User: The target is a CMP/dCMP-type deaminase domain-containing protein: MDSPESQDHKTSMQHALELAKKSPPKPTNFRVGAILVRLEDGHISAEGYTLELPGNTHAEECCLLKLAEEHSTTEEGLEAVMKSPHALYTTVEPCFKRLSGKLPCVERVLRQRSWIKKVYVGVLEPETFVGKNPGRQLLEEGGVEVHYVPGFEEEILAVAAAGHTS
The starting minibinder is: QSQEEYIQELFDEYSKKYPGDPEKVYKEMMKQFKKVRDAPGFEDADQFANYANFLMRQRSKNGGKLPLIFLNR

Structure prediction before any mutation:
């Protein structure tokens, strides 16, 4: 039996996975789910999934945008109102670069590092075509811990790519 | 012409130009998408990249070894 904290991480990742299942399946997107969890008591401060908000929005992006709206502020303003450390759970590792030039989720999280202290991921980015994904290194260098939650890879990948059929 | 049709035509063109080299096809398509990201009538370049990844994975069904490329997801 793992510690109560280990079981909490699996519960949180399962929650993020259920959110991913709400994302519309499309050949242009991977279905990802994410939650922001307050470390002191486990309160879920935000939930998000791919394409939840208008535009080509990522799960982590939706979490941050919705949280900012809830606090009547901008994403940049969240550091002034978020008083307690949080963890981000995401089914797939945050993107470090977007071809569109839009702000990648690694950078969005880094801009919130005063209160987002940890990122838990269910699937890490595989190394091919482009080489290594430096996103985890960038987060760690910025003081944001990155942790892997084992046991969900097969289901996460099946959900993420469900729109990738003929 | 739909954006999916445009991407499919571009993929077919580059596949003919670089036969047997899916990494080259992908990289050249990304260069093209980056150049047109601000052009009127185009969607988000990230979605174009993901659709190209989908097409490549479909065509590599023998090995199934082309990765999911989450960088633009």
């Amino acid at each position: 039996m793992d510690s109560p904290e280990s079981q909490d991480h699996k519960t949180s990742m399962q929650h993020a996975l259920e959110l991913a299942k709400k994302s519309p399946p499309k050949p242009t997107n991977f279905r990802v789910g994410a939650i922001l969890v307050r470390l002191e008591d486990g309160h879920i401060s935000a939930e998000g999934y791919t394409l939840e908000l208008p535009g080509n929005t990522h799960a982590e992006e939706c979490c941050l945008l919705k949280l900012a709206e809830e606090h009547s502020t901008t994403e940049e303003g969240l550091e002034a109102v978020m008083k307690s450390p949080h963890a981000l759970y995401t089914t797939v590792e945050p993107c470090f670069k977007r071809l569109s030039g839009k702000l990648p989720c690694v950078e969005r999280v880094l801009r919130q590092r005063s209160w987002i202290k940890k990122v838990y991921v269910g699937v890490l980015e595989p190394e091919t075509f482009v080489g290594k994904n430096p996103g985890r290194q960038l987060l760690e260098e910025g003081g944001v811990e990155v942790h892997y939650v084992p046991g969900f890879e097969e289901e996460i990948l099946a959900v993420a790519a469900a729109g990738h059929t003929s | 012409q739909s954006q999916e049709e445009y991407i499919q035509e571009l993929f077919d063109e580059y596949s003919k130009k670089y036969p047997g080299d899916p990494e080259k096809v992908y990289k050249e398509m990304m260069k093209q998408f980056k150049k047109v990201r601000d052009a009127p009538g185009f969607e988000d370049a990230d979605q174009f990249a993901n659709y190209a990844n989908f097409l490549m994975r479909q065509r590599s069904k023998n090995g199934g070894k082309l990765p999911l490329i989450f960088l633009n997801r």
Where do they meet?

Advisor: Mostly on target loops, which offer hydrophobic side chains such as F30, V92 and F129 and a positively charged stretch around R98. Target helices add E60, L157 and H164. All structures and binding effects here are computed predictions, not measurements.

User: True or false: M30A with R57K costs the binder some binding.

Advisor: False; predicted binding is about the same, so the start remains the running best. In helix 3, R57 hydrogen-bonds to target H164, whereas the shorter lysine finds no lasting partner. In helix 2, alanine loses M30's faint contact with target L99. The pose shifts, and binder E23 leaves target F129 for a salt bridge with target K97, perhaps compensating.

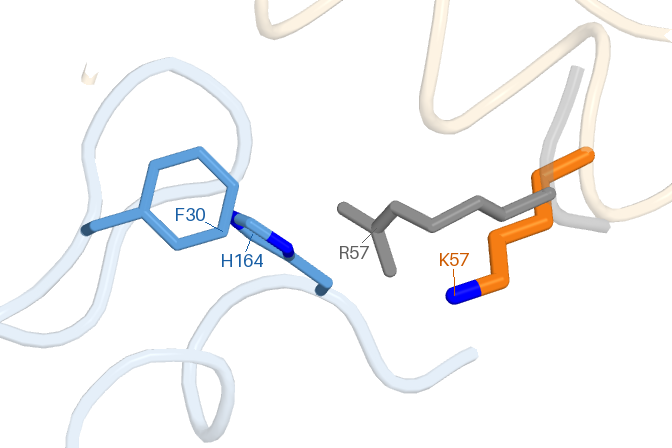
R57K is shown by target F30 and H164, with the old side chain gray, the new orange and target residues blue. Only one of the repeated predictions is pictured each time, with dashes for its possible hydrogen bonds; the text goes by what most predictions agree on, which may be fewer bonds.

User: Say what K27M, D46T and L71T do to the interaction.

Advisor: They loosen it greatly in the prediction, leaving no reliable pose. D46 in helix 3 normally forms a salt bridge with target R98 and hydrogen-bonds to target L99 and S100. Threonine lacks that charge, a plausible cause, though K27 near target F129 and L71 against target F96 change too.

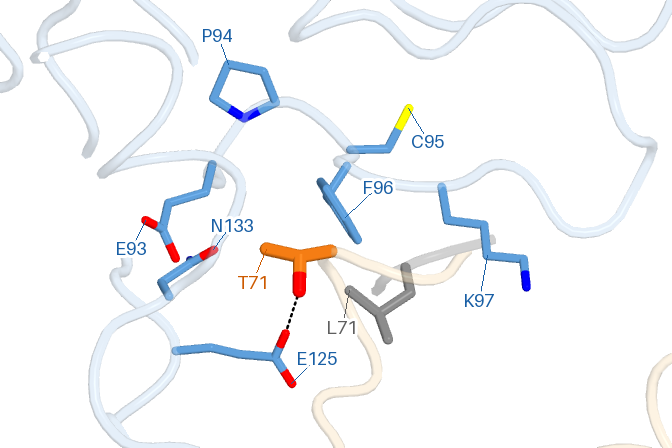
L71T is shown by target C95, F96 and E125.

User: Is M30V with Q47Y harmful or helpful?

Advisor: Very harmful, by prediction. Q47 in helix 3 lies against target T28 and N56 and hydrogen-bonds to target N29. A bulky ring may not fit there, but the new contacts are uncertain and M30V could contribute.

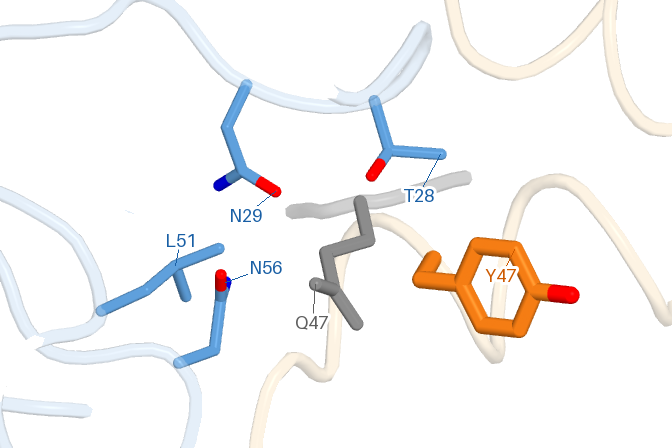
Q47Y is shown by target T28, N29 and N56.

User: True or false: L66R, P67E and F70L cost some binding.

Advisor: True, predicted binding falls, and the placement is uncertain. In the binder's tail loop, L66 and P67 ordinarily touch target F129, while F70 nestles among target F30, V92 and L157. Adding charges and removing a ring probably suits these hydrophobic surfaces poorly.

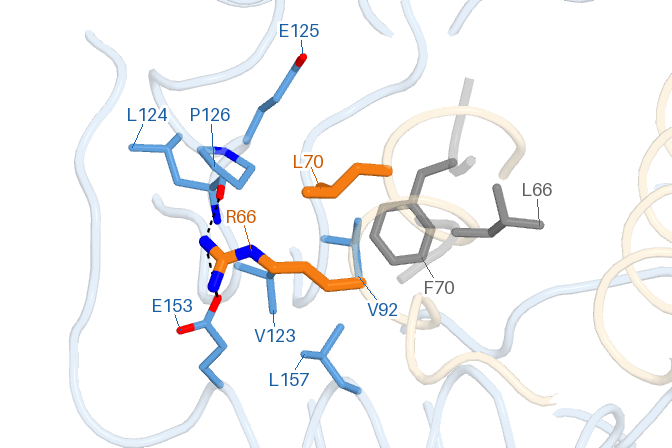
F70L and L66R are shown with target V92, E125 and L157.

User: What do N50Q, F54M and R73I do to the interaction?

Advisor: They sharply loosen the modelled interaction, with no dependable pose. The binder's terminal R73 pairs with target E60 and hydrogen-bonds to the target backbone at V92 and E93, which isoleucine's side chain cannot do. Helix 3 may also lose N50's hydrogen bond to target T28 and F54's fit against target P27.

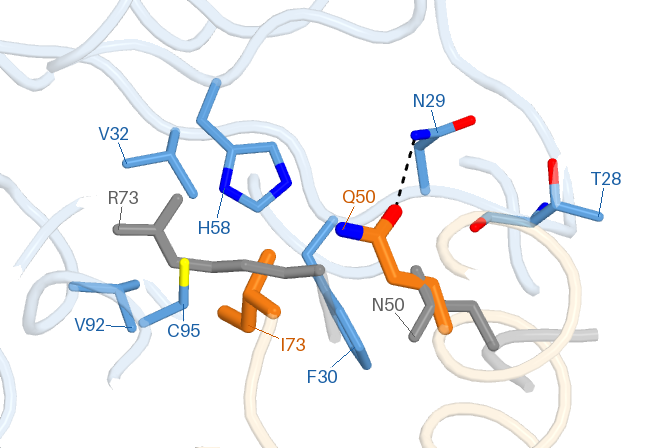
R73I and N50Q are shown with target T28, F30 and V92.

User: Are M30Q, D44Y and F70V harmful or helpful?

Advisor: Very harmful, the prediction suggests. Binder loop residue D44 forms salt bridges with target R98 and K102, which neutral tyrosine cannot keep, and valine may underfill F70's space. Without a trustworthy pose, both explanations are inferences.

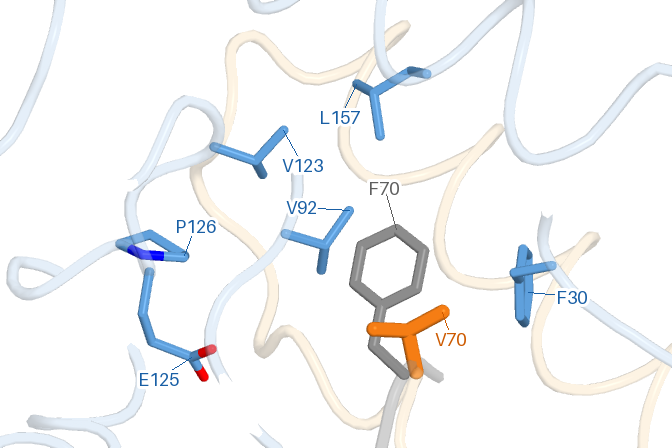
F70V is shown by target F30, V92 and L157.

User: True or false: D44Y with F70Y weakens binding.

Advisor: True, much of the predicted binding is lost, and no clear pose emerges. Binder position 70 stays aromatic but brings a hydroxyl into largely hydrophobic surroundings. That, D44's missing charge, or both could be responsible.

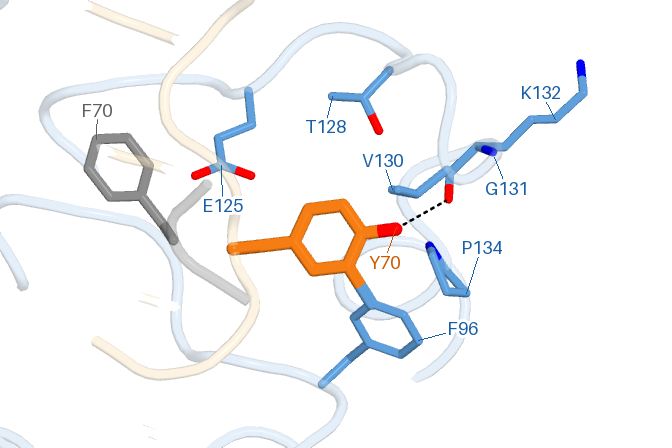
F70Y is shown by target F96, E125 and V130.

User: Say what F54Y and L71T do to the interaction.

Advisor: They tighten the predicted interaction, and this variant becomes the running best. Y54 keeps target P27 and H164 but loses T165. The smaller, polar T71 stays against target F96, trades target V130 for C95, and gains a backbone hydrogen bond to target E125. Neither edit earns sole credit, but the earlier loss involving L71T now seems likelier to stem from D46T or K27M.

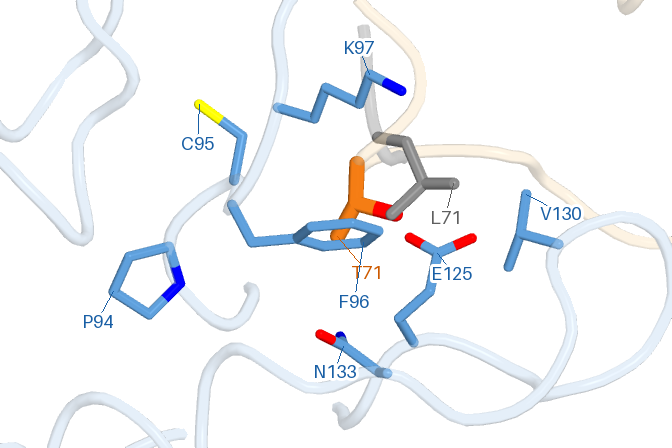
L71T is shown by target C95, F96, E125 and V130.

User: Are K34E, P40K and T71L harmful or helpful?

Advisor: Harmful, as modelled, even though E34 in helix 2 gains a salt bridge with target K97. Binder loop position 40 has no lasting contact either way. Restored L71 exchanges target C95 for V130 yet keeps the backbone bond to target E125, so that bond alone cannot explain a preference for threonine.

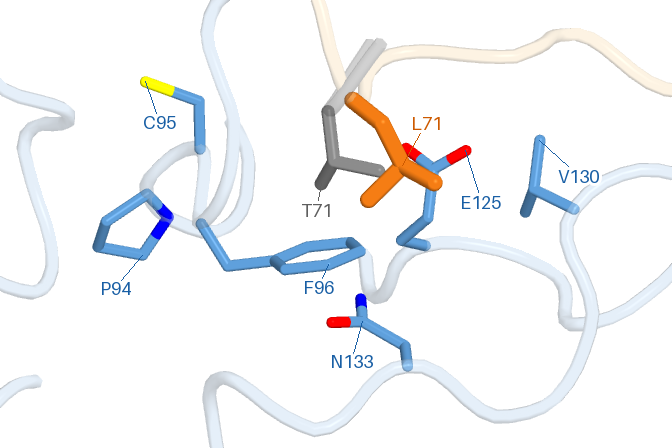
T71L is shown by target C95, E125 and V130.

User: True or false: E23Y, E43Q and N50F cost some binding.

Advisor: True, expected binding drops steeply, leaving the pose unresolved. Phenylalanine cannot replace N50's hydrogen bond to the backbone of target T28, and may crowd target F30. The other edits could disturb E23's contact with target F129 and loop residue E43's with target G55 and N56.

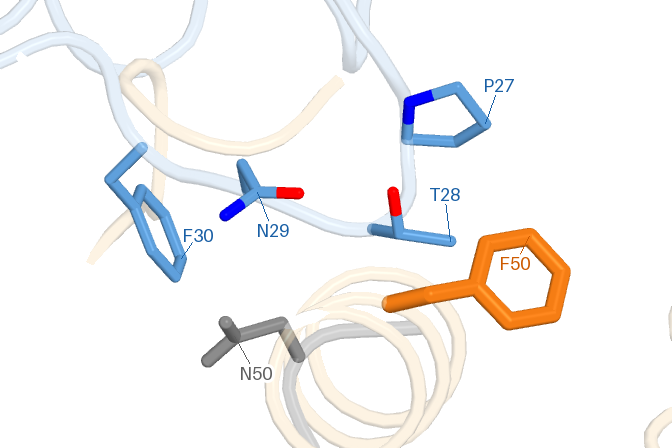
N50F is overlaid on the earlier design's pose by target T28 and F30.

User: What do Y51V and L68F do to the interaction?

Advisor: They loosen it greatly in the prediction, with no credible placement. Y51 in helix 3 rests on target P27, and tail residue L68 fits against target F30, L157 and A161. Valine may be too small for the first spot, or phenylalanine too large for the second.

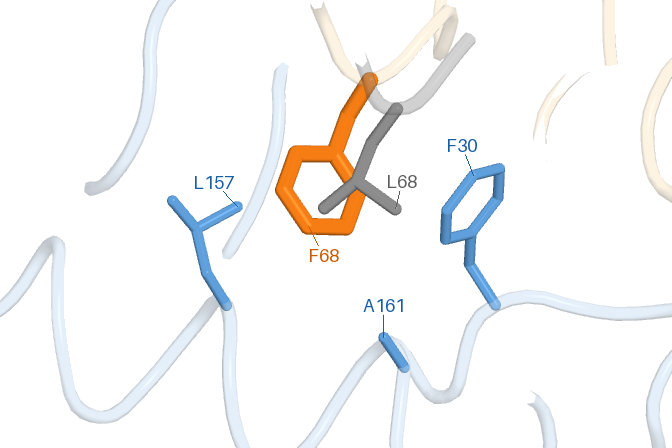
L68F is shown by target F30, L157 and A161.

User: Are E23D, F42Y and L68I harmful or helpful?

Advisor: Very harmful, by prediction, although each is conservative. Beforehand, E23 touches target F129 and loop residue F42 touches target T28. Isoleucine branches nearer the backbone than leucine and may spoil L68's fit, but no reliable pose confirms this.

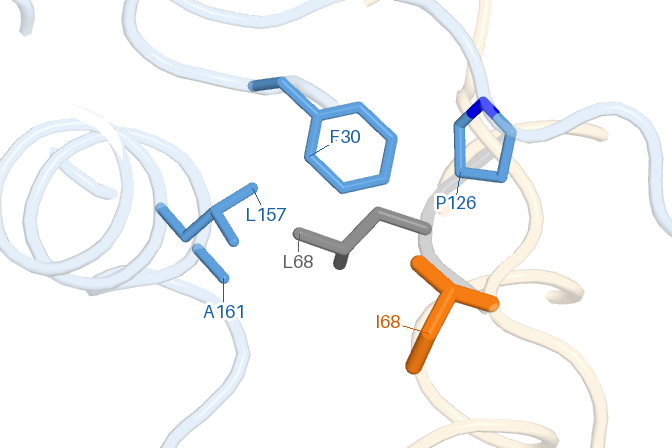
L68I is overlaid on the earlier design's pose by target F30, L157 and A161.

User: True or false: E43Q, Y54F and F70K reduce binding.

Advisor: True, computed binding falls heavily, and the new contacts are unclear. F70 sits among target F30, V92, L157 and A160, where burying lysine's charge would probably be costly. Undoing Y54 and neutralizing E43 may add to the loss.

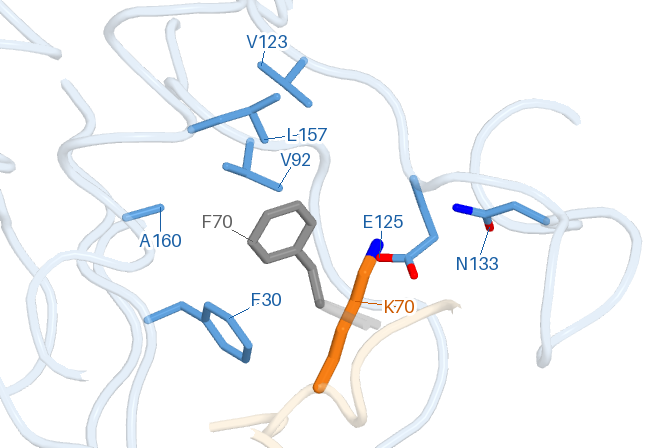
F70K is overlaid on the earlier design's pose by target F30, V92 and L157.

User: Say what E43D and T71L do to the interaction.

Advisor: They loosen the predicted interaction. The shorter D43 keeps target G55 but loses N56, and L71 again swaps target C95 for V130. Binder R73 gains a backbone hydrogen bond to target H58, apparently too little to compensate. This again hints at threonine for position 71, without isolating it.

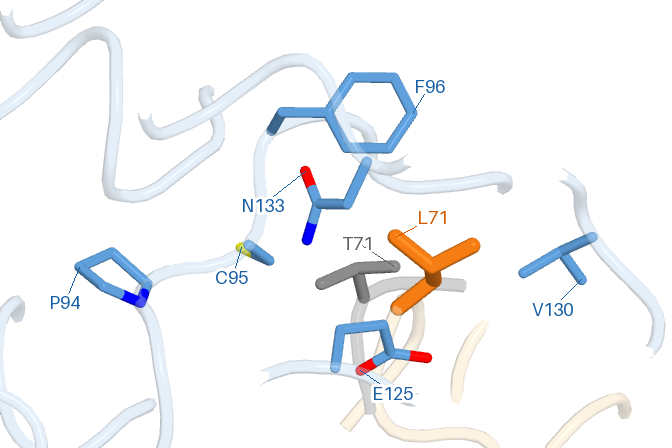
T71L is shown by target C95, F96 and V130.

User: Are Q8K, N53L and F70K harmful or helpful?

Advisor: Very harmful, as modelled, with no settled pose. Q8 in helix 1 has no lasting target contact, while N53 in helix 3 touches target F30. Lysine in F70's hydrophobic niche is again the likeliest cause.

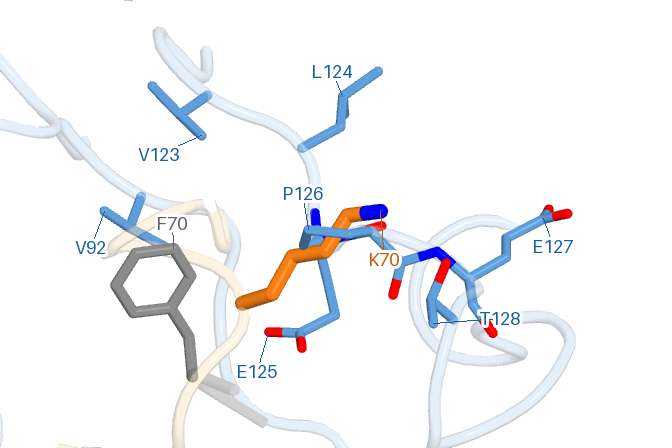
F70K is overlaid on the earlier design's pose by target V92, E125 and P126.

User: True or false: Q8E, F11Y and A39E cost some binding.

Advisor: False; predicted binding rises greatly, making this variant the running best. Positions 8 and 11 in helix 1 and 39 in a loop make no lasting target contact before or after, so direct contacts don't explain it. Elsewhere, binder Y26 gains target V130, and binder K27 hydrogen-bonds to the backbone of target F129. Binder P22, F42 and E43 lose target F129, T28 and G55, respectively. The edits may adjust how helix 2 sits.

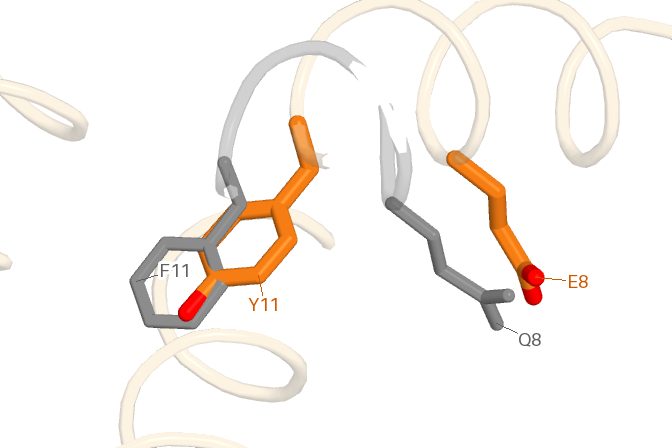
Q8E and F11Y are shown, with no target residue near enough to draw.

User: Which design is best overall?

Advisor: That last variant, carrying Q8E, F11Y, A39E, F54Y and L71T, is predicted to bind far better than the start: QSQEEYIEELYDEYSKKYPGDPEKVYKEMMKQFKKVRDEPGFEDADQFANYANYLMRQRSKNGGKLPLIFTNR

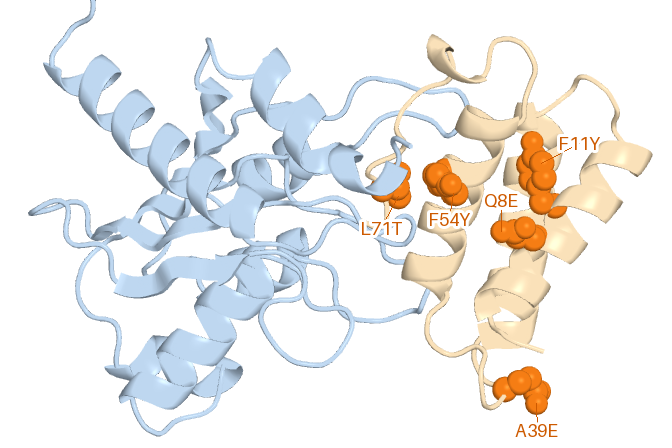
The final complex shows the target in pale blue, the binder in pale orange and side chains changed from the start as orange spheres.

User: What does this target want from a binder?

Advisor: The predictions favor a closely fitted tail: leucine at 68 and phenylalanine at 70 against the hydrophobic surface around target F30, small polar threonine at 71 beside target E125, and arginine at 73 reaching target E60. In helix 3, they favor acidic D46 opposite target R98, the amides Q47 and N50 bonding to target N29 and T28, and aromatic Y51 and Y54 against target P27. Helix 2 and the tail together cover target F129.

They disfavor variants that put charge into the tail's hydrophobic contacts, reshape L68 or F70, remove the charge of D44, D46 or R73, or replace those amides with rings. Positions outside the interface also appear to matter. Because every variant combines edits, each single-position preference remains an inference.